Side-chain swaps in a minibinder against a GyrI-like domain-containing protein

The target was a GyrI-like domain-containing protein from Enterobacteriaceae.

Target sequence: MLFDDREFMFQVKVMGSCRTNNFYDLDASRKYAEAFSSVLRYLGSESIYAIYTNYESDYKGDFDYLTGIEAKASIGNVASIFTLPEGKYKCYSIENSTDLPNTLAKTWANVWSDEELSLIERKYEVDYEIYQKDGSVAVFVGIK

Starting binder sequence: HLTYEERRAYMLRQFAEKRIVFLGLAKEIAGGDEEKYEFLKDAVDKILEYFRLKFEAYEAKLQ

In silico complex, binder last:
Amino acid sequence: MLFDDREFMFQVKVMGSCRTNNFYDLDASRKYAEAFSSVLRYLGSESIYAIYTNYESDYKGDFDYLTGIEAKASIGNVASIFTLPEGKYKCYSIENSTDLPNTLAKTWANVWSDEELSLIERKYEVDYEIYQKDGSVAVFVGIK
Amino acid sequence: HLTYEERRAYMLRQFAEKRIVFLGLAKEIAGGDEEKYEFLKDAVDKILEYFRLKFEAYEAKLQ
């Protein structure tokens, strides 16, 4: 009874993945698209997770890009599970709008600016985006 | 080394190809439901546009 009603272990069933680099991998855009195609079937019916992890260094290095949906007991085989780490995250919420792609891309520019100005200190452990059923997007950046 | 214009052209060709594949998948998922297909088509265009804008943002940081 005590404190068991606070589950910290949020898990994602990984359905797409790639390793890329935003600056030096000519195929980065293709890899993003292919990973996202694996979750297209669930868009609108599930929250979609896009996860940045296994950073080689900072935002200039190689990283893994994972796509998936929340792992649930009723979701079949759960062989590929990624556990979102506990810790501090800065959340950037983006309402569904006619300019959502541009706003989402600018959100990352804001993250970089905040980091360069020392307004946040990034962990480079896990960052993620959630694509909600209602079309809104939230970006979670792991911070120290 | 490829120029910015060459990298961009390569990226745009990849997206044109992926869009065709995505729309085929969206039709399969929609299963004749026109409203669901329109939702998925719009989502495909938005996510590919986001990936394109992401490419542009990173190219700008290289400058």
């Amino acid at each position: 009874m005590l404190f068991d009603d606070r589950e910290f272990m949020f898990q994602v069933k990984v359905m797409g993945s790639c390793r890329t680099n935003n600056f030096y991998d000519l195929d980065a855009s293709r890899k993003y698209a292919e990973a996202f195609s694996s979750v297209l079937r669930y868009l609108g019916s599930e929250s979609i997770y896009a996860i940045y992890t296994n950073y080689e260094s900072d935002y200039k290095g190689d990283f893994d890009y994972l796509t998936g949906i929340e792992a649930k007991a009723s979701i079949g085989n759960v062989a590929s599970i990624f556990t979102l780490p506990e810790g501090k995250y800065k959340c950037y919420s983006i309402e569904n709008s006619t300019d959502l792609p541009n706003t989402l891309a600018k959100t990352w520019a804001n993250v970089w600016s905040d980091e360069e100005l020392s307004l946040i200190e990034r962990k480079y452990e896990v960052d993620y985006e959630i694509y909600q059923k209602d079309g809104s997007v939230a970006v979670f950046v792991g911070i120290k | 080394h490829l120029t910015y214009e060459e990298r961009r052209a390569y990226m745009l060709r990849q997206f044109a190809e992926k869009r065709i594949v995505f729309l085929g998948l969206a039709k399969e998922i929609a299963g004749g439901d026109e409203e669901k297909y329109e939702f998925l088509k719009d989502a495909v265009d938005k996510i590919l546009e986001y990936f394109r804008l992401k490419f542009e943002a990173y190219e700008a940081k290289l400058q």

All structures and binding effects described here were computed, and none was measured.

1. The swap K54H, in the second helix of the starting binder, was predicted to destabilize the complex severely. Lys54 had rested against the target's Tyr32 and hydrogen-bonded to its Tyr52. Histidine kept the Tyr32 contact but lost the hydrogen bond, and the binder's Tyr50 also stopped packing against target Glu129. The shorter, stiffer side chain probably could not place a polar group where the lysine's amine had reached. The starting sequence remained the working design.

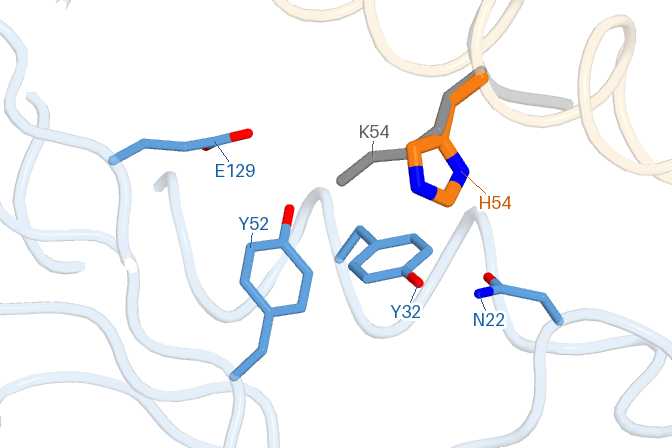
The K54H swap, with the old side chain in gray, the new one in orange, and target residues Asn22, Tyr32, Tyr52 and Glu129 in blue. Only one of the repeated predictions is pictured each time, with dashes for its possible hydrogen bonds; the text goes by what most predictions agree on, which may be fewer bonds.

2. F51Y, also in the second helix, was predicted to be very harmful. Phe51 had sat among the target's Tyr32, Ala33 and Phe36. Tyrosine formed a hydrogen bond to target Tyr65 but left Phe36, while binder Lys54 lost its packing against Tyr32 and binder Leu62 met target Tyr24. Making room for the hydroxyl may have disturbed a close, largely nonpolar fit at a cost the new bond could not repay. Phe51 was retained.

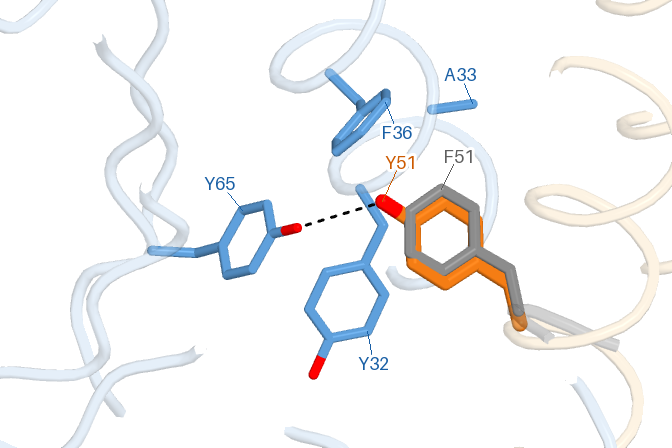
F51Y with target residues Tyr32, Ala33, Phe36 and Tyr65.

3. In the first helix, Q14H was predicted to destabilize the complex. Gln14 had hydrogen-bonded to target Asp27 and lain against target Arg30. Histidine preserved only the Arg30 contact, and the binder's Lys18, a turn away, no longer packed against Arg30 or target Glu34. The flexible glutamine amide seemed better placed than a ring to reach the aspartate, and the swap was dropped.

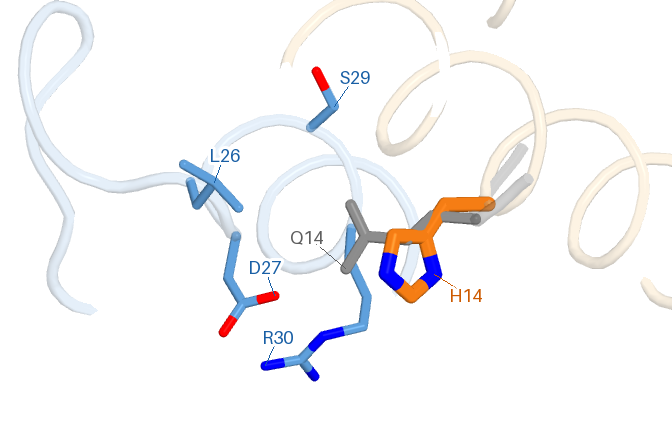
Q14H beside the target's Leu26, Asp27, Ser29 and Arg30.

4. The L53A swap in the second helix was predicted to be harmless, though it brought no gain. Leu53 had touched the target's Pro101 and Asn102, whereas alanine reached only Asn102. The leucine's contact with the proline therefore appeared to contribute little. The working design kept Leu53.

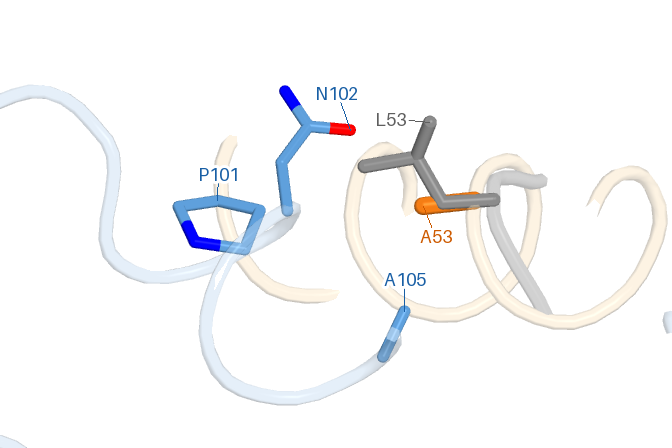
L53A near target residues Pro101, Asn102 and Ala105.

5. A large destabilization was predicted for K54G. The variant could not be placed reliably on the target, so its contacts could not be compared with those of the working design. Glycine has no side chain to replace the lysine's interactions with target Tyr32 and Tyr52, and it also tends to weaken helices. Either effect could have contributed, and Lys54 stayed.

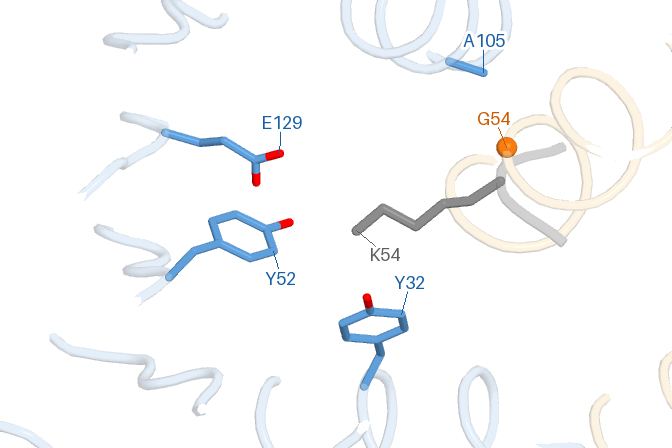
The site of K54G, with target residues Tyr32, Tyr52, Ala105 and Glu129.

6. Y10K, in the first helix, left the predicted stability essentially unchanged. Tyr10 had leaned on target Leu26 and hydrogen-bonded to target Asp27. Lysine still met Leu26 and formed a salt bridge with Asp27, apparently an even trade. New hydrogen bonds from binder Gln14 to the backbone of target Arg30, and from binder Lys54 to target Tyr32, brought no net benefit. The swap was not carried forward.

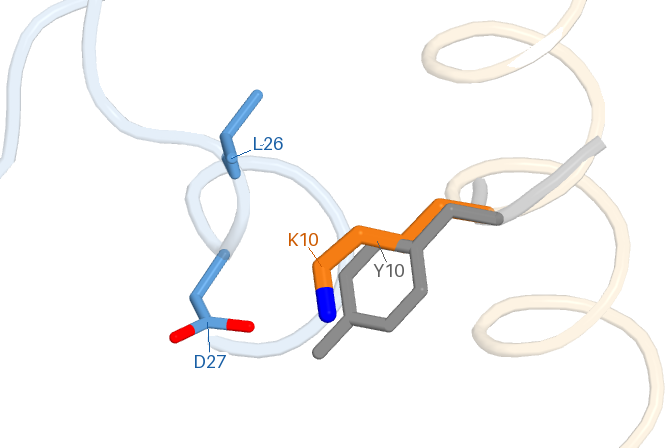
Y10K with the target's Leu26 and Asp27.

7. R7L, near the start of the first helix, was predicted to be harmful. Leucine touched target Leu26 as arginine had, but the binder's Leu2 and Tyr10 both lost contact with that residue, and its Lys18 left target Arg30. Farther away, binder Phe22 gained target Leu40, and binder Phe39 gained target Asp134 and Gly135. This pattern suggested a shift in how the binder sat, with a looser hold around Leu26. Arg7 was kept.

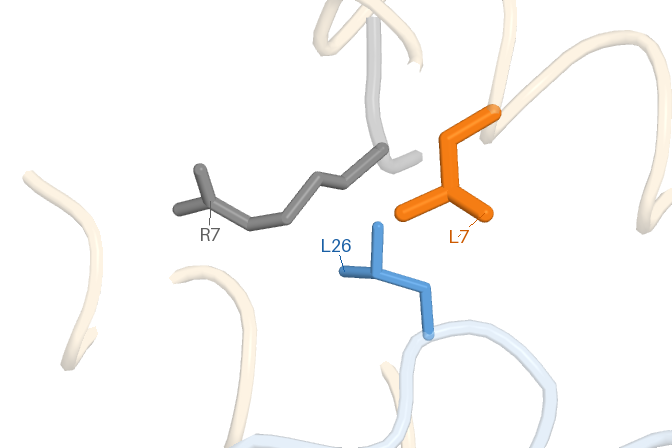
R7L next to target Leu26.

8. A57M, in the second helix, was predicted to stabilize the complex. Ala57 had reached only the target's Trp112, whereas methionine extended along the same target helix to touch Ala105, Trp108 and Ala109 as well. The binder's Leu53 also came into contact with Ala105. The long, flexible, nonpolar side chain probably filled hydrophobic space that alanine had left empty. This variant became the working design.

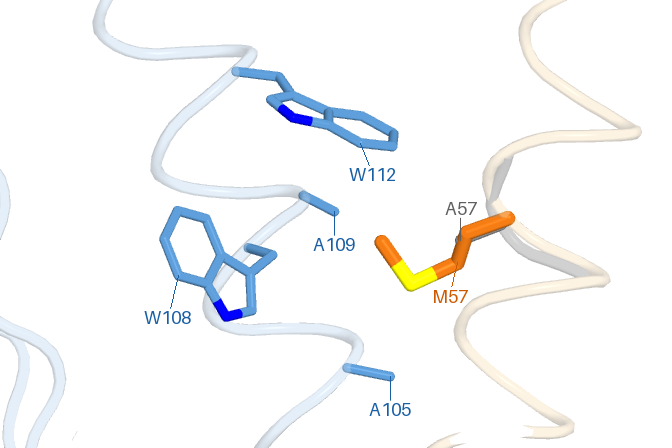
A57M with target residues Ala105, Trp108, Ala109 and Trp112.

9. The first-helix swap K18S was predicted to be neutral. Lys18 had lain against the target's Arg30 and Glu34 and formed a salt bridge with the latter, while serine only grazed Arg30 and target Ala33. Elsewhere, binder Phe22 met target Phe36 and binder Lys54 hydrogen-bonded to target Tyr32. Either these gains offset the loss or the salt bridge was worth little, as is common where water competes for the charges. Lys18 remained.

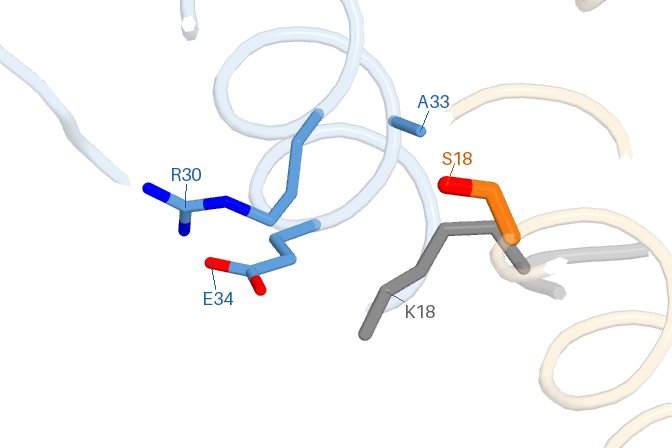
K18S beside the target's Arg30, Ala33 and Glu34.

10. Y58F, late in the second helix, was predicted to be harmless. Removing the hydroxyl eliminated a hydrogen bond to target Asn22, but the ring stayed against the target's Asn22, Phe23 and Trp112. Whatever this position contributed thus seemed to come mainly from the ring. With no improvement, the working design retained Tyr58.

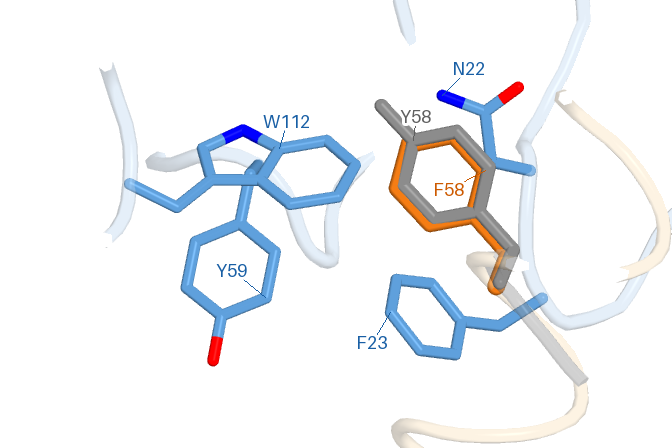
Y58F with target residues Asn22, Phe23, Tyr59 and Trp112.

11. M57K was predicted to destabilize the complex greatly. Lysine kept the methionine's contact with target Ala105 but lost Trp108, Ala109 and Trp112. The binder's Leu15-side helix and second helix both loosened in places, and contacts gained by its Phe22 and Tyr50 did not compensate. Because lysine and methionine are similar in length, the likely cause was a charged tip that suited this nonpolar patch poorly. Met57 was kept.

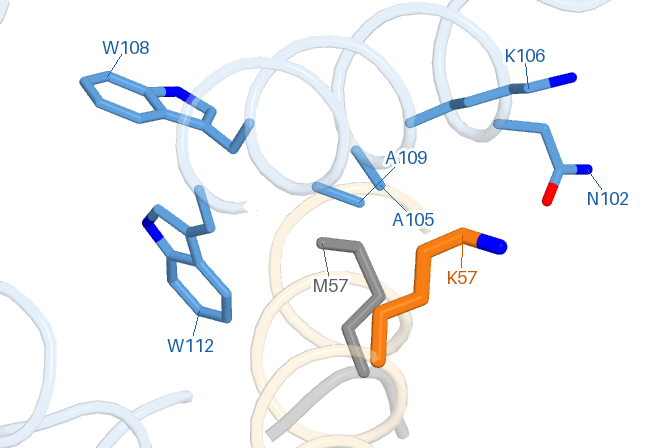
M57K among target residues including Ala105, Trp108, Ala109 and Trp112.

12. No appreciable change in stability was predicted for Y10R. Arginine maintained the tyrosine's contact with target Leu26, added a hydrogen bond to its backbone and formed a salt bridge with target Asp27. Binder Gln14 also gained hydrogen bonds to the target backbone at Leu26 and Arg30. As in round 6, a long side chain with a hydrogen-bond donor at its tip seemed sufficient, and extra polar contacts added no advantage. Tyr10 stayed.

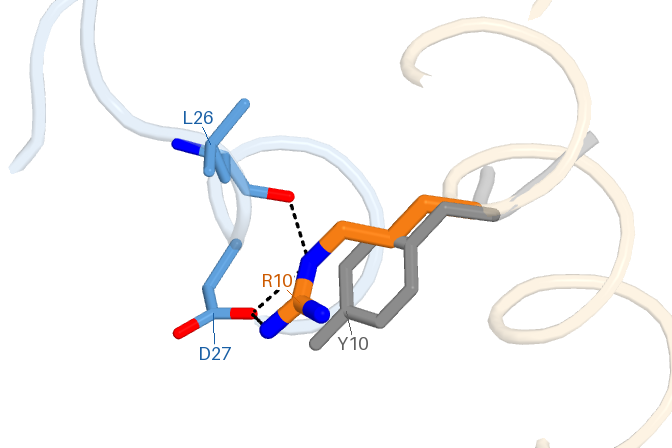
Y10R near the target's Leu26 and Asp27.

13. L53D was predicted to be harmful. In the working design, Leu53 lay against the target's Pro101, Asn102 and Ala105, all of which aspartate only brushed. Since alanine had been tolerated in round 4, albeit before Met57 was present, lost bulk was probably not the whole explanation. A carboxylate beside a mostly nonpolar surface, or aspartate's low preference for helices, may have added a penalty. The swap was discarded.

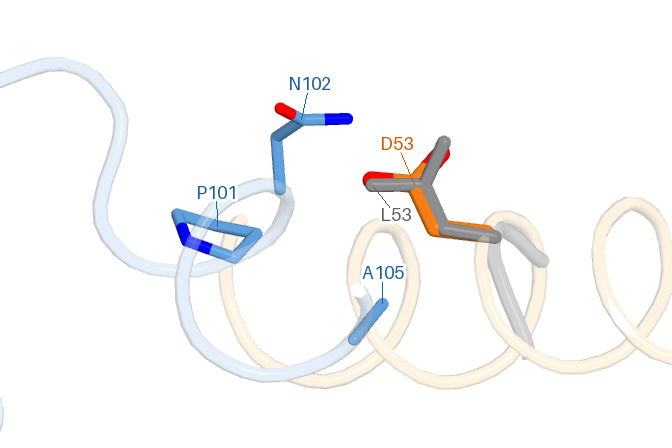
L53D with target residues Pro101, Asn102 and Ala105.

14. F15L, in the first helix, was predicted to be helpful. Both phenylalanine and leucine touched target Ser29, so the direct contact did not explain the gain. Elsewhere, binder Lys18 reached target Ala33 and binder Lys54 hydrogen-bonded to target Tyr32, while binder Leu53 left target Ala105. The smaller side chain may have let the binder settle more comfortably against the target helix bearing Ser29. The working design now carried both F15L and A57M.

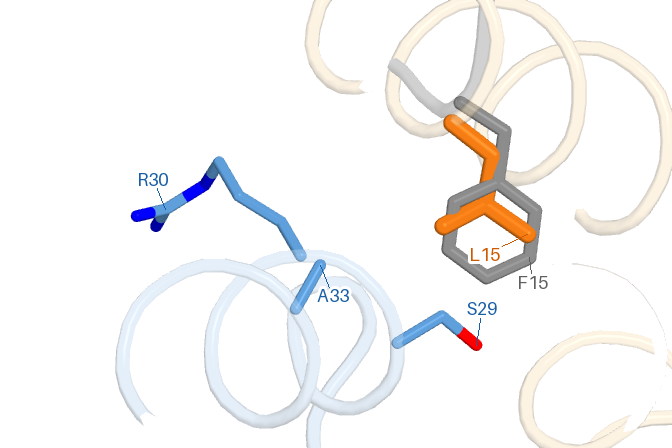
F15L beside the target's Ser29, Arg30 and Ala33.

15. The second-helix swap K46L was predicted to make little difference. Leucine met target Pro101 just as lysine had, and binder Lys18 lost its contact with target Ala33. The proline ring presumably needed only some hydrocarbon to lie against, which either side chain could supply. Lys46 was retained.

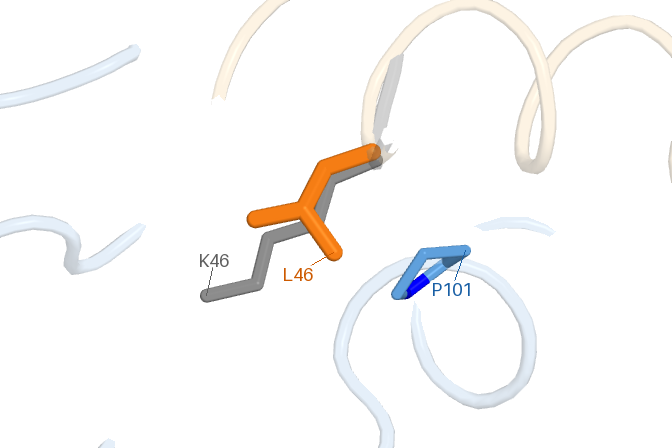
K46L next to target Pro101.

16. F39Y, early in the second helix, was predicted to be neither helpful nor harmful. The ring remained against the target's Leu43 and Gly44, and the added hydroxyl hydrogen-bonded to the Gly44 backbone. That bond may simply have replaced one to water. In contrast to binder position 51, this site beside a target loop accepted a hydroxyl, but the working design kept Phe39.

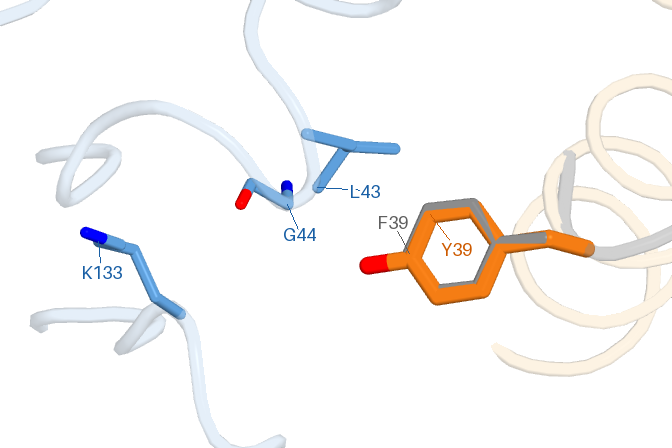
F39Y with target residues Leu43, Gly44 and Lys133.

17. With E49D, in the middle of the second helix, the complex was predicted to be about as stable as before. Aspartate preserved both the negative charge and the contact with target Pro101, so the extra length of glutamate seemed unimportant. A hydrogen bond also appeared between the backbone of binder Phe51 and target Ser29, without evident benefit. The swap was not adopted.

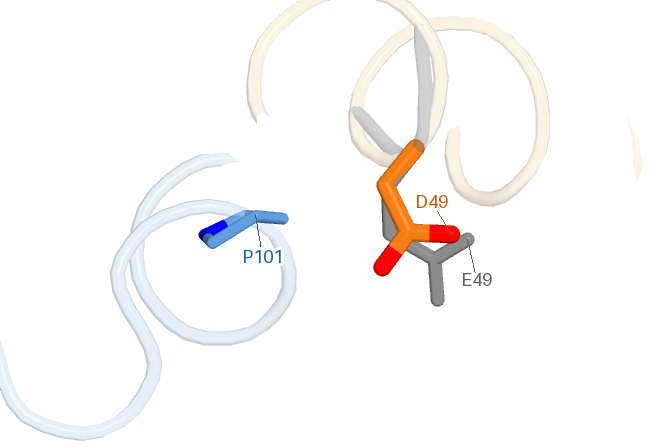
E49D near the target's Pro101.

18. R7L, this time made alongside Leu15 and Met57, was predicted to destabilize the complex strongly. Leucine again touched target Leu26, and no other contact changed, so the contacts did not account for the result. The rearrangement in round 7 was therefore unlikely to be the full explanation there either. Arginine's charge or reach may have mattered in both rounds, perhaps near the acidic target Asp27. Arg7 remained.

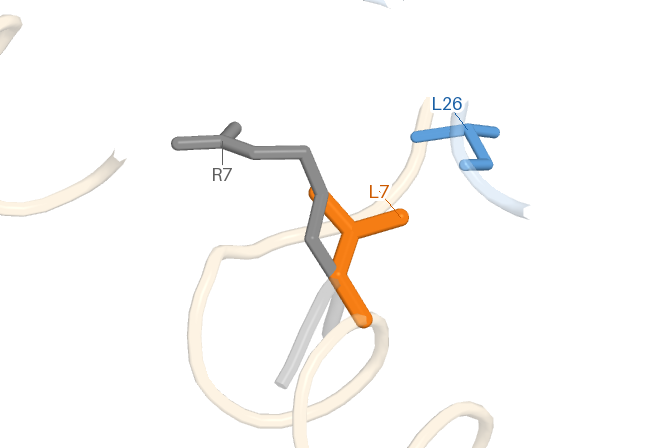
R7L with target residue Leu26.

19. A43E, in the second helix, was predicted to be harmless. Ala43 had sat against target Leu43, with which glutamate made only glancing contact. The longer side chain may have turned its charge toward solvent, giving up little in the process. The working design kept Ala43.

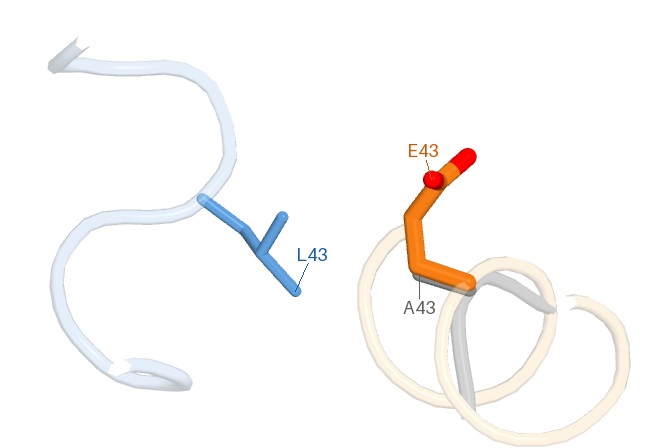
A43E beside the target's Leu43.

The best design was the one reached in round 14, combining F15L and A57M. Its complex was predicted to be far more stable than that of the starting binder, and its interface was modelled with confidence.

Final binder sequence: HLTYEERRAYMLRQLAEKRIVFLGLAKEIAGGDEEKYEFLKDAVDKILEYFRLKFEMYEAKLQ

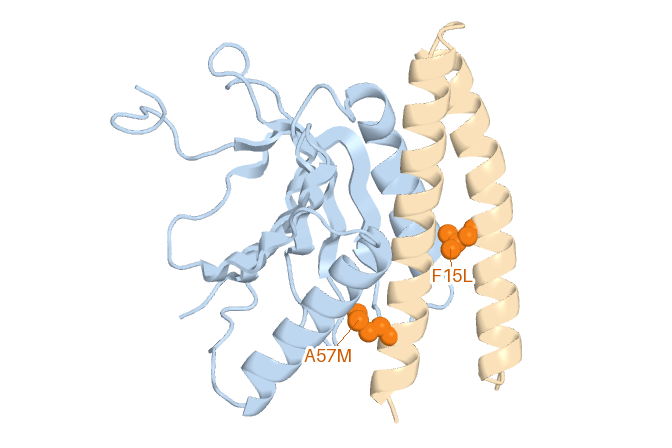
The whole final complex, with the target in pale blue, the binder in pale orange, and the side chains introduced by F15L and A57M as orange spheres.

Overall, the predictions favored a binder whose second helix matched the target's aromatic residues closely. Binder position 57 did best with a long, uncharged methionine, which lay against target Ala105 and Trp112 in the final model. Position 51 favored phenylalanine against target Tyr32, Ala33 and Phe36, and position 54 a lysine able to hydrogen-bond to target Tyr52. On the binder's first helix, the predictions preferred arginine at 7 near target Leu26, glutamine at 14 to bond with target Asp27, and leucine over phenylalanine at 15 against target Ser29. Other binder residues at the interface, including Phe22, Ile47, Tyr50 and Lys61, were never varied, so their requirements remained unknown.

Binder positions 10, 18, 39, 43, 46, 49 and 58 tolerated the swaps tried, as did position 53 with alanine, and added hydrogen bonds or salt bridges did not by themselves improve predicted binding. The predictions argued against lysine at 57, aspartate at 53, a ring hydroxyl at 51, histidine or glycine at 54, histidine at 14 and leucine at 7.